# Nanobody mutations at the helical face of an Hpt domain

The target is an Hpt (histidine phosphotransfer) domain-containing protein from Hyphomicrobiales. The site is a largely helical face where hydrophobic side chains lie among polar and acidic ones. The binder is a nanobody, numbered sequentially along its chain, as is the target. All structures and binding changes here are computed, not measured.

Target sequence: MSAVSQQHFVSHPEPVTSLVFDEDHFARQTFGDFGLQQEIIALFLAQVDDARKALAAPMTTTAWRFMTHTLKGSAGAVGALRLAELAAGWELAGSPKDADMRLAILQQFESETAAFAAAARLYRN

Starting nanobody: QVQLVESGGGLVQAGGSLRLSCAASGFTGPIFVMAWYRQAPGKEREWVAAIVMASGSPKYADSVKGRFTISRDNAKNTVYLQMNSLKPEDTAVYYCYVLADGSYWGQGTQVTVSA

Co-folded model of the target and the binder:
């Protein structure tokens, strides 16, 4: 297992380049179209909620890789950079070894999801 | 290189049906969202429907709910729009939109609904 995978419970420090929400990136990808922006944020948050529900129970190696790879891509696409970094670390580390590790991952995910949702508040609804 | 190929547009009488397709190719990673937009002459482009490719979760504009169904084949990176009970107000160029590592638009396919 990589050093990152054995440190599943490690949250990234907040480096200068690790924004909760890169709004400039998001504006570029959505052409400043507020209607598109609202729909994209709603779809992303629904996907995040699906991932949160999946984390509530053990996952196969295959399901873990699919979920983490998909979340990394979608978070990067919308500019959710901390969530993208989190998913990238999970993809590298592999599925949690036990329920304590899974709970810690879930708590970290919920915290970072809440931070993103607050930062993207203007595009919600 | 990334390509979006739209098909299925045409002329149909009110009350009729059409099925649009958009096939995406050239992506190296997963596509997050595929969606349909439309633009009628003299109007702003408007969102119609979207689907998360991984889950198949759809969303619809109020004006098309109950009449249009979006679906996808994630393995083929293809999205479909089944349009039933078509109205003259649905006349527009329909555009495929993809959000993945960037954002991409198709060239559009014309849908014309005659009274």
């Amino acid at each position: 297992m990589s050093a990152v995978s054995q440190q599943h419970f490690v949250s990234h420090p907040e480096p200068v380049t690790s924004l909760v929400f890169d709004e400039d990136h998001f504006a570029r990808q959505t052409f400043g179209d507020f209607g598109l922006q609202q729909e994209i944020i709603a779809l992303f948050l629904a996907q995040v909620d699906d991932a949160r529900k999946a984390l509530a129970a053990p996952m196969t190696t295959t399901a873990w890789r699919f979920m983490t790879h998909t979340l990394k891509g979608s978070a990067g696409a919308v500019g959710a950079l901390r969530l993208a970094e989190l998913a990238a670390g999970w993809e590298l580390a592999g599925s949690p070894k036990d329920a304590d590790m899974r709970l810690a991952i879930l708590q970290q995910f919920e915290s970072e999801t809440a931070a993103f949702a607050a930062a993207a508040r203007l595009y919600r609804n | 290189q990334v390509q979006l190929v739209e098909s299925g547009g045409g002329l149909v009488q009110a009350g009729g049906s059409l099925r649009l397709s958009c096939a995406a190719s050239g992506f190296t990673g997963p596509i997050f969202v595929m969606a349909w937009y439309r633009q009628a002459p003299g109007k702003e482009r408007e969102w119609v429907a979207a689907i998360v490719m991984a889950s198949g979760s759809p969303k619809y504009a109020d004006s098309v709910k109950g009449r249009f169904t979006i679906s996808r084949d994630n393995a083929k990176n293809t999205v479909y729009l089944q349009m039933n009970s078509l109205k003259p107000e649905d006349t527009a160029v329909y555009y495929c939109y993809v959000l993945a590592d960037g954002s991409y638009w198709g060239q559009g396919t014309q849908v014309t609904v005659s009274a």

Each variant is built on the current lead, initially this nanobody, and compared with it.

## Pro30Ser/Leu99Phe

Binder Pro30, in CDR1, rests on target His69, while Leu99, in CDR3, meets target Gln29, Ile40 and Ala77. With both mutations installed, the nanobody is predicted to be an inferior binder. Ser30 only grazes His69, and Phe99 trades Gln29 for target Val78. Either change could be responsible.

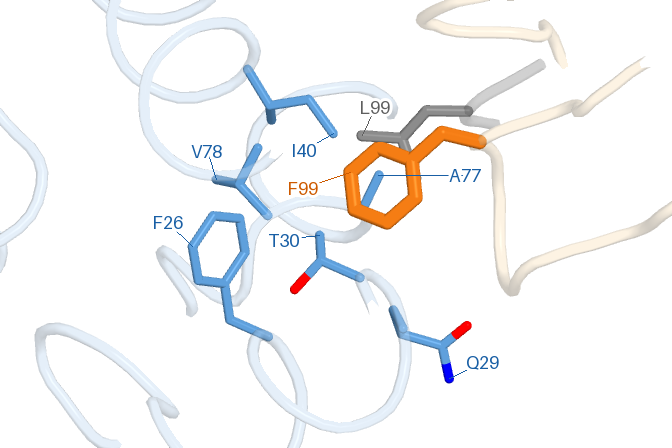
Leu99Phe near target Gln29, Ile40, Ala77 and Val78, with the old side chain gray, the new one orange and target residues blue. In every panel, a dashed line is a polar contact in that particular model; only those that persist from model to model count as bonds in the text.

## Leu99Tyr/Ser103Ala

Leu99 changes along with CDR3 Ser103, which touches target Phe31 and hydrogen-bonds through its backbone to target Gln29. The pair weakens predicted binding. Tyr99 bonds to the target's Val78 backbone, but Ala103 loses its hydrogen bond. The pose shifts, and CDR1 leaves target His69, Phe44 and Ser74, probably outweighing the new bond.

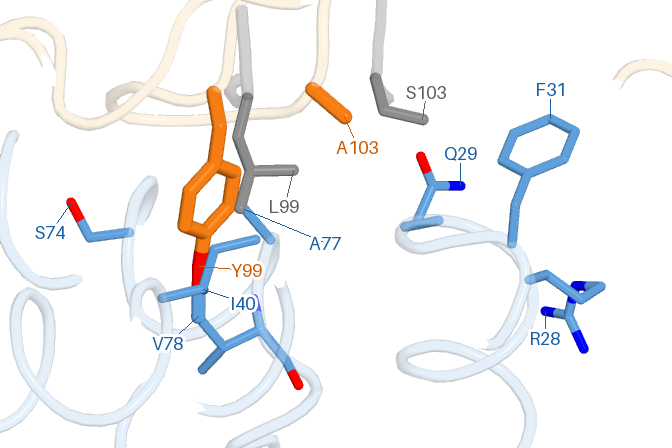
Leu99Tyr/Ser103Ala with target Gln29, Phe31, Ile40, Ala77 and Val78.

## Val52Phe/Lys59Ile

Both CDR2 residues lie against target Leu43. If these mutations are engineered in, the target is expected to find the nanobody a far looser partner. No reliable pose emerges, so added bulk and lost charge both remain possible causes.

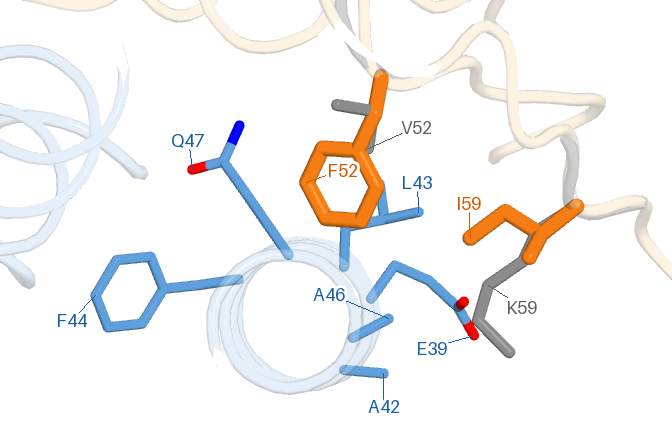
Val52Phe/Lys59Ile laid onto the lead's pose, near target Glu39, Leu43 and Gln47.

## Tyr97Arg

CDR3 Tyr97 hydrogen-bonds to the target's Gln29 backbone and sits against its Phe31 and Leu36. This variant shows a predicted affinity loss. Arg97 still bonds to Gln29 but gives up the ring's hydrophobic contacts. The pose shifts, bringing binder Ala35, Tyr37 and Trp47 onto Phe31 while contacts with target Leu36, Leu43 and His69 lapse. The ring seems to help seat the nanobody.

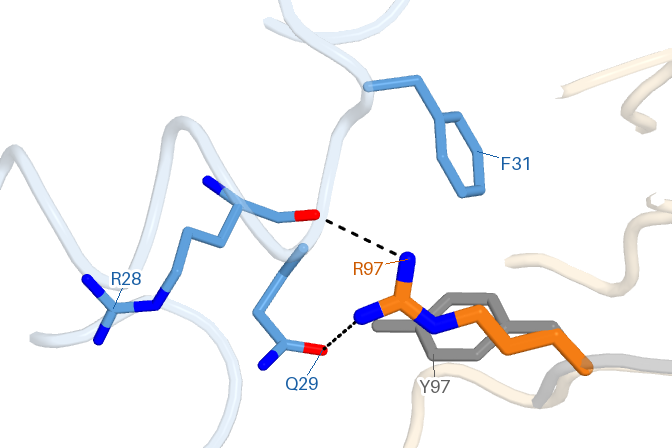
Tyr97Arg with target Arg28, Gln29 and Phe31, the old binder laid onto the new pose.

## Phe32Ile

CDR1 Phe32 nestles among target Leu43, Phe44, Ser74 and Val78. Should the binder carry Phe32Ile, its predicted affinity falls sharply. The complex cannot be modelled with confidence. A smaller, branched side chain probably cannot fill the space the ring occupies.

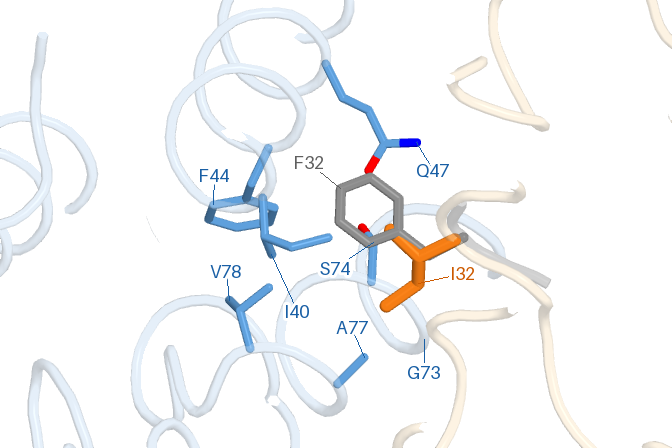
Phe32Ile laid onto the lead's pose, among target Phe44, Ser74 and Val78.

## Leu99Tyr

Leu99, beside target Gln29, Ile40 and Ala77, now changes alone. With tyrosine installed, the nanobody is predicted to be a far inferior binder, and its placement is uncertain. Every aromatic variant here loses ground, suggesting a space better suited to leucine. Why adding Ser103Ala softens the loss is unclear.

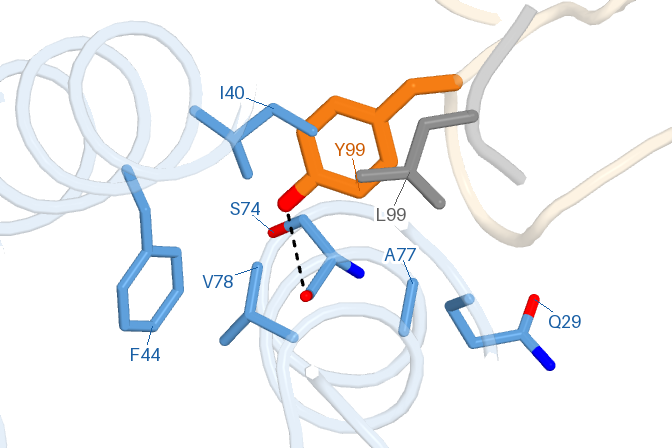
Leu99Tyr near target Gln29, Ile40, Ala77 and Val78.

## Gly102Asp

CDR3 Gly102 only brushes target Gln29. Gly102Asp strengthens predicted binding and becomes the current lead. Aspartate hydrogen-bonds to Gln29, plausibly helping by giving that amide a polar partner where glycine has no side chain.

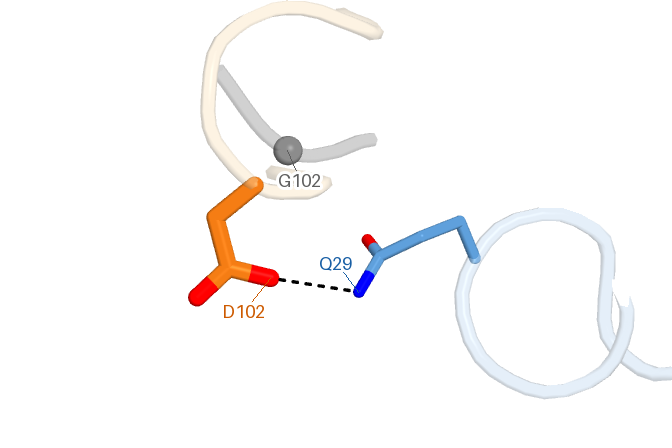
Gly102Asp beside target Gln29.

## Lys59Phe

In the current lead, Lys59 touches target Leu43 and forms a salt bridge with target Glu39. If Lys59Phe is engineered in, the target is expected to find a much looser partner. Phe59 keeps Leu43 but cannot pair with the carboxylate, which suggests that the positive charge matters.

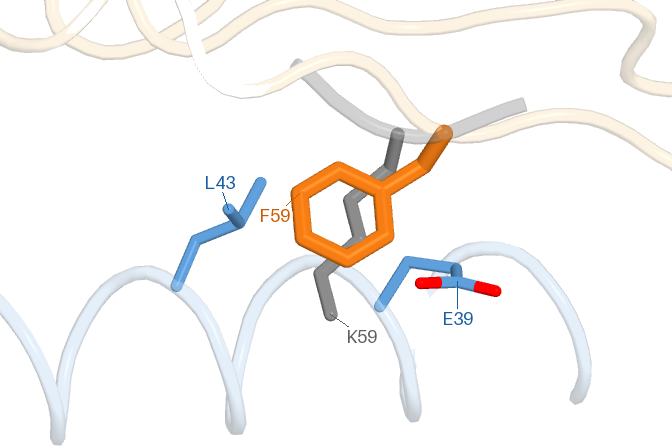
Lys59Phe with target Glu39 and Leu43.

## Lys59Arg/Asp102Glu

Binder Lys59 pairs with target Glu39, and Asp102 bonds to target Gln29. This variant shows a predicted affinity gain, and both mutations carry forward. Arg59 retains the salt bridge and the Leu43 contact, whereas Glu102 scarcely reaches Gln29, so the hydrogen bond from position 102 appears dispensable. Arginine may pair better with Glu39, but neither mutation is tested alone.

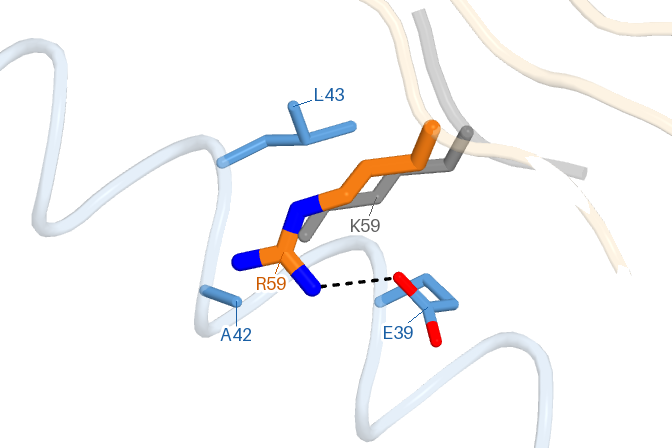
Lys59Arg with target Glu39, Ala42 and Leu43.

## Val52Phe

Val52, against target Leu43, now changes by itself. Should the binder carry Val52Phe, its computed affinity drops steeply. Again no dependable pose is found, perhaps because the ring is too bulky. This mutation could account for the earlier Val52Phe/Lys59Ile result without any contribution from Ile59.

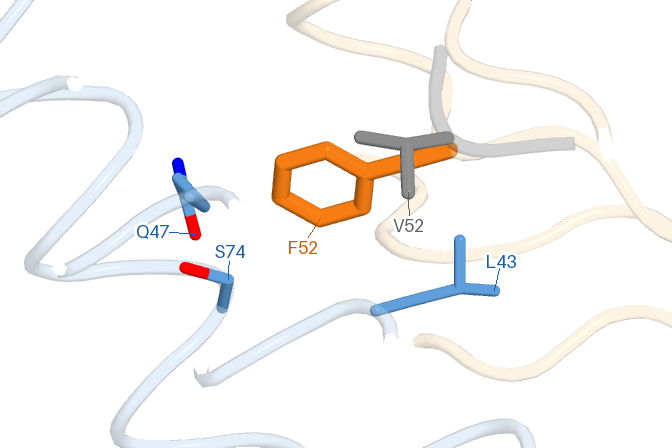
Val52Phe near target Leu43, Gln47 and Ser74.

## Ala50Trp

CDR2 Ala50 makes only glancing contact with target Leu43. With Ala50Trp installed, the nanobody is predicted to be a much poorer binder. Trp50 reaches target Leu36, Glu39 and Leu43, but binder Val33 leaves target Ile40, Trp47 leaves Glu39, and Tyr37 loses its hydrogen bond to target Asp33. The indole seems to crowd its neighbours.

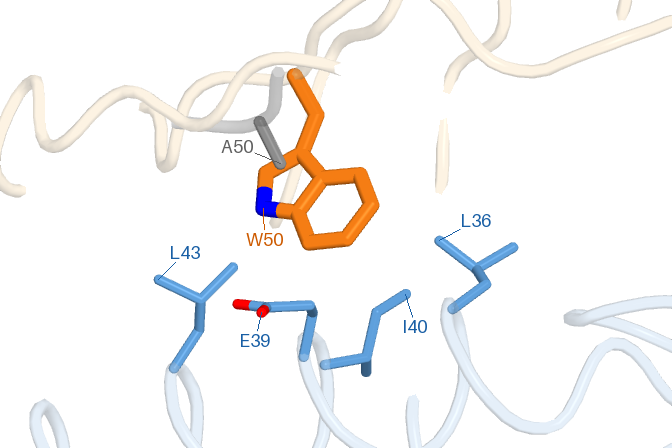
Ala50Trp among target Leu36, Glu39, Ile40 and Leu43.

## Asp101Ser/Ser103Met

CDR3 Asp101 skims target His25, while Ser103 now hydrogen-bonds to both the side chain and backbone of target Gln29. The pair greatly weakens predicted binding. Both new residues bond to Gln29 through their backbones, and Met103 touches target Phe31, but the hydroxyl's bonds are gone. That loss is a plausible cause, though removing Asp101's charge may also matter.

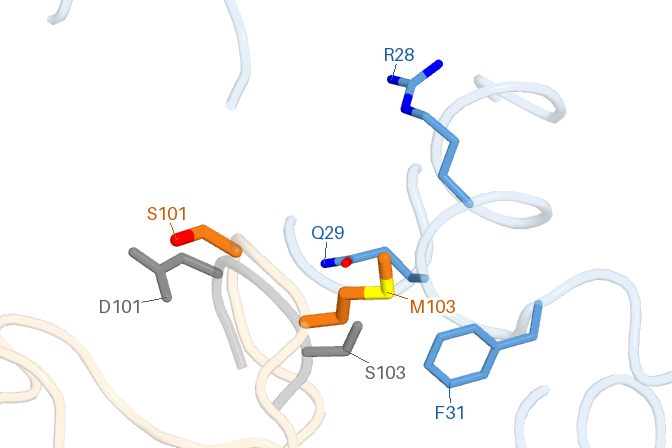
Asp101Ser/Ser103Met with target Arg28, Gln29 and Phe31.

## Ala100Lys

CDR3 Ala100 lies at the edge of contact with target Ala77. If Ala100Lys is engineered in, the target is expected to find a looser partner. Lysine gains no new contact, and binder Phe32 slips off target Leu43. The substitution may disturb the loops, although the contacts do not show how.

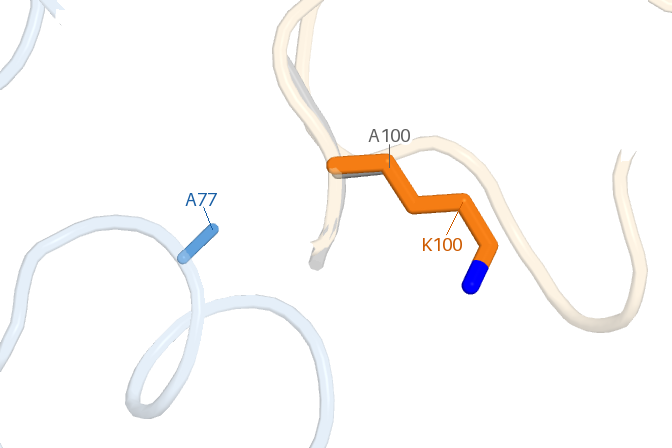
Ala100Lys beside target Ala77.

## Pro30Tyr

Binder Pro30 still rests on target His69. This variant shows approximate parity in predicted affinity and is not carried forward. Tyr30 lies along target Thr70, Gly73 and Ser74 instead, while binder Ser103 loses a hydrogen bond to target Gln29. The gains and losses may cancel.

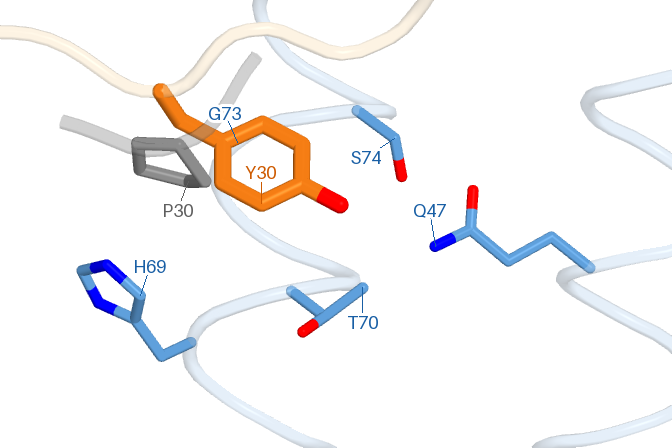
Pro30Tyr near target His69, Thr70, Gly73 and Ser74.

## Ala50Ile

Ala50 remains only marginally in touch with target Leu43. Should the binder carry Ala50Ile, its predicted affinity rises sharply, and this variant becomes the current lead. Like tryptophan, Ile50 reaches target Leu36, Glu39 and Leu43 and costs the contact between binder Val33 and target Ile40. Here, however, Tyr37 keeps its bond to target Asp33, and binder Trp47 holds Glu39 while gaining Leu36. Isoleucine appears to fill the gap without overfilling it.

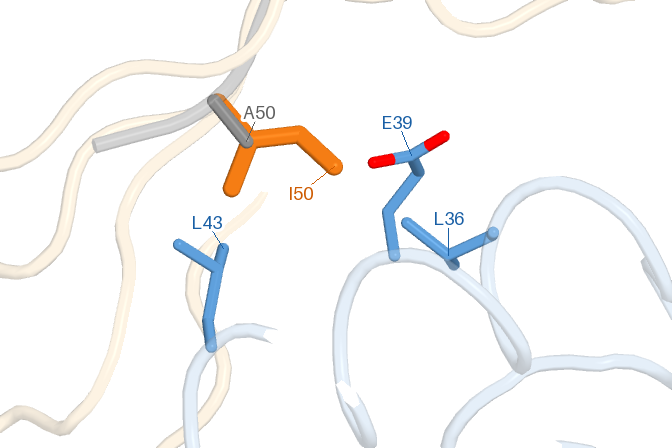
Ala50Ile among target Leu36, Glu39 and Leu43.

## Ala100Pro

Binder Ala100 again just skirts target Ala77. Ala100Pro markedly weakens predicted binding. Pro100 meets target Ser74 in a different overall pose, possibly because proline's constrained backbone reshapes CDR3.

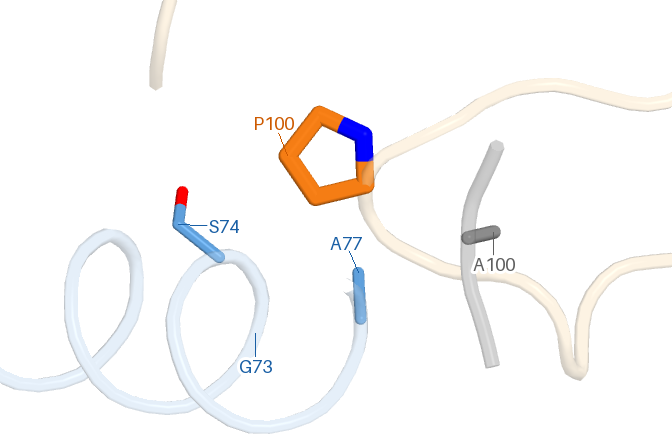
Ala100Pro near target Gly73, Ser74 and Ala77.

## The resulting design

The best design carries Ala50Ile/Lys59Arg/Gly102Glu. Its interface is modelled with confidence, and its predicted binding is far better than the starting nanobody's.

Final nanobody: QVQLVESGGGLVQAGGSLRLSCAASGFTGPIFVMAWYRQAPGKEREWVAIIVMASGSPRYADSVKGRFTISRDNAKNTVYLQMNSLKPEDTAVYYCYVLADESYWGQGTQVTVSA

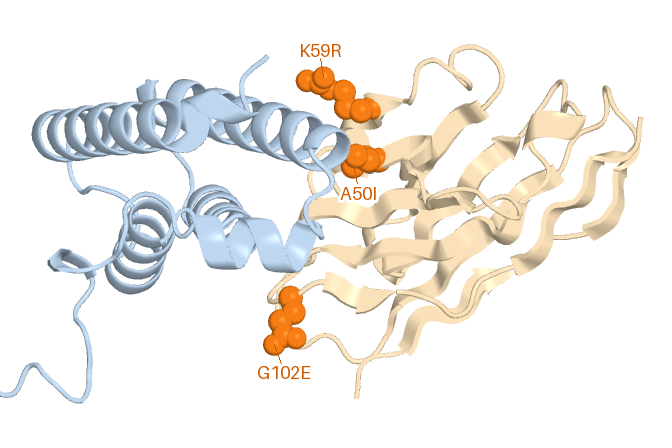
The final complex, with the target pale blue, the binder pale orange and side chains that differ from the start as orange spheres.

## What this target wants

The predictions favor closely fitted hydrophobic side chains: binder Phe32 among target Leu43, Phe44, Ser74, Ala77 and Val78; Ile50 across target Leu36, Glu39 and Leu43; Val52 against Leu43; and Leu99 by target Ile40 and Ala77.

Around that core, they favor a positive charge at binder position 59 for target Glu39, and Tyr97 to bond with target Gln29 while covering Phe31 and Leu36. Ser103's hydroxyl and an acidic residue at 102 are worth keeping near Gln29, though the evidence for serine and glutamate comes from paired mutations. Binder framework residues Tyr37, Trp47 and Trp105 also contact the target but are untested, and position 30 accepts proline or tyrosine.

The predictions disfavor tryptophan at binder position 50, aromatic rings at 52, 59 and 99, isoleucine at 32, arginine at 97, and lysine or proline at 100. A side chain that gains contacts is most promising when its neighbours largely keep theirs.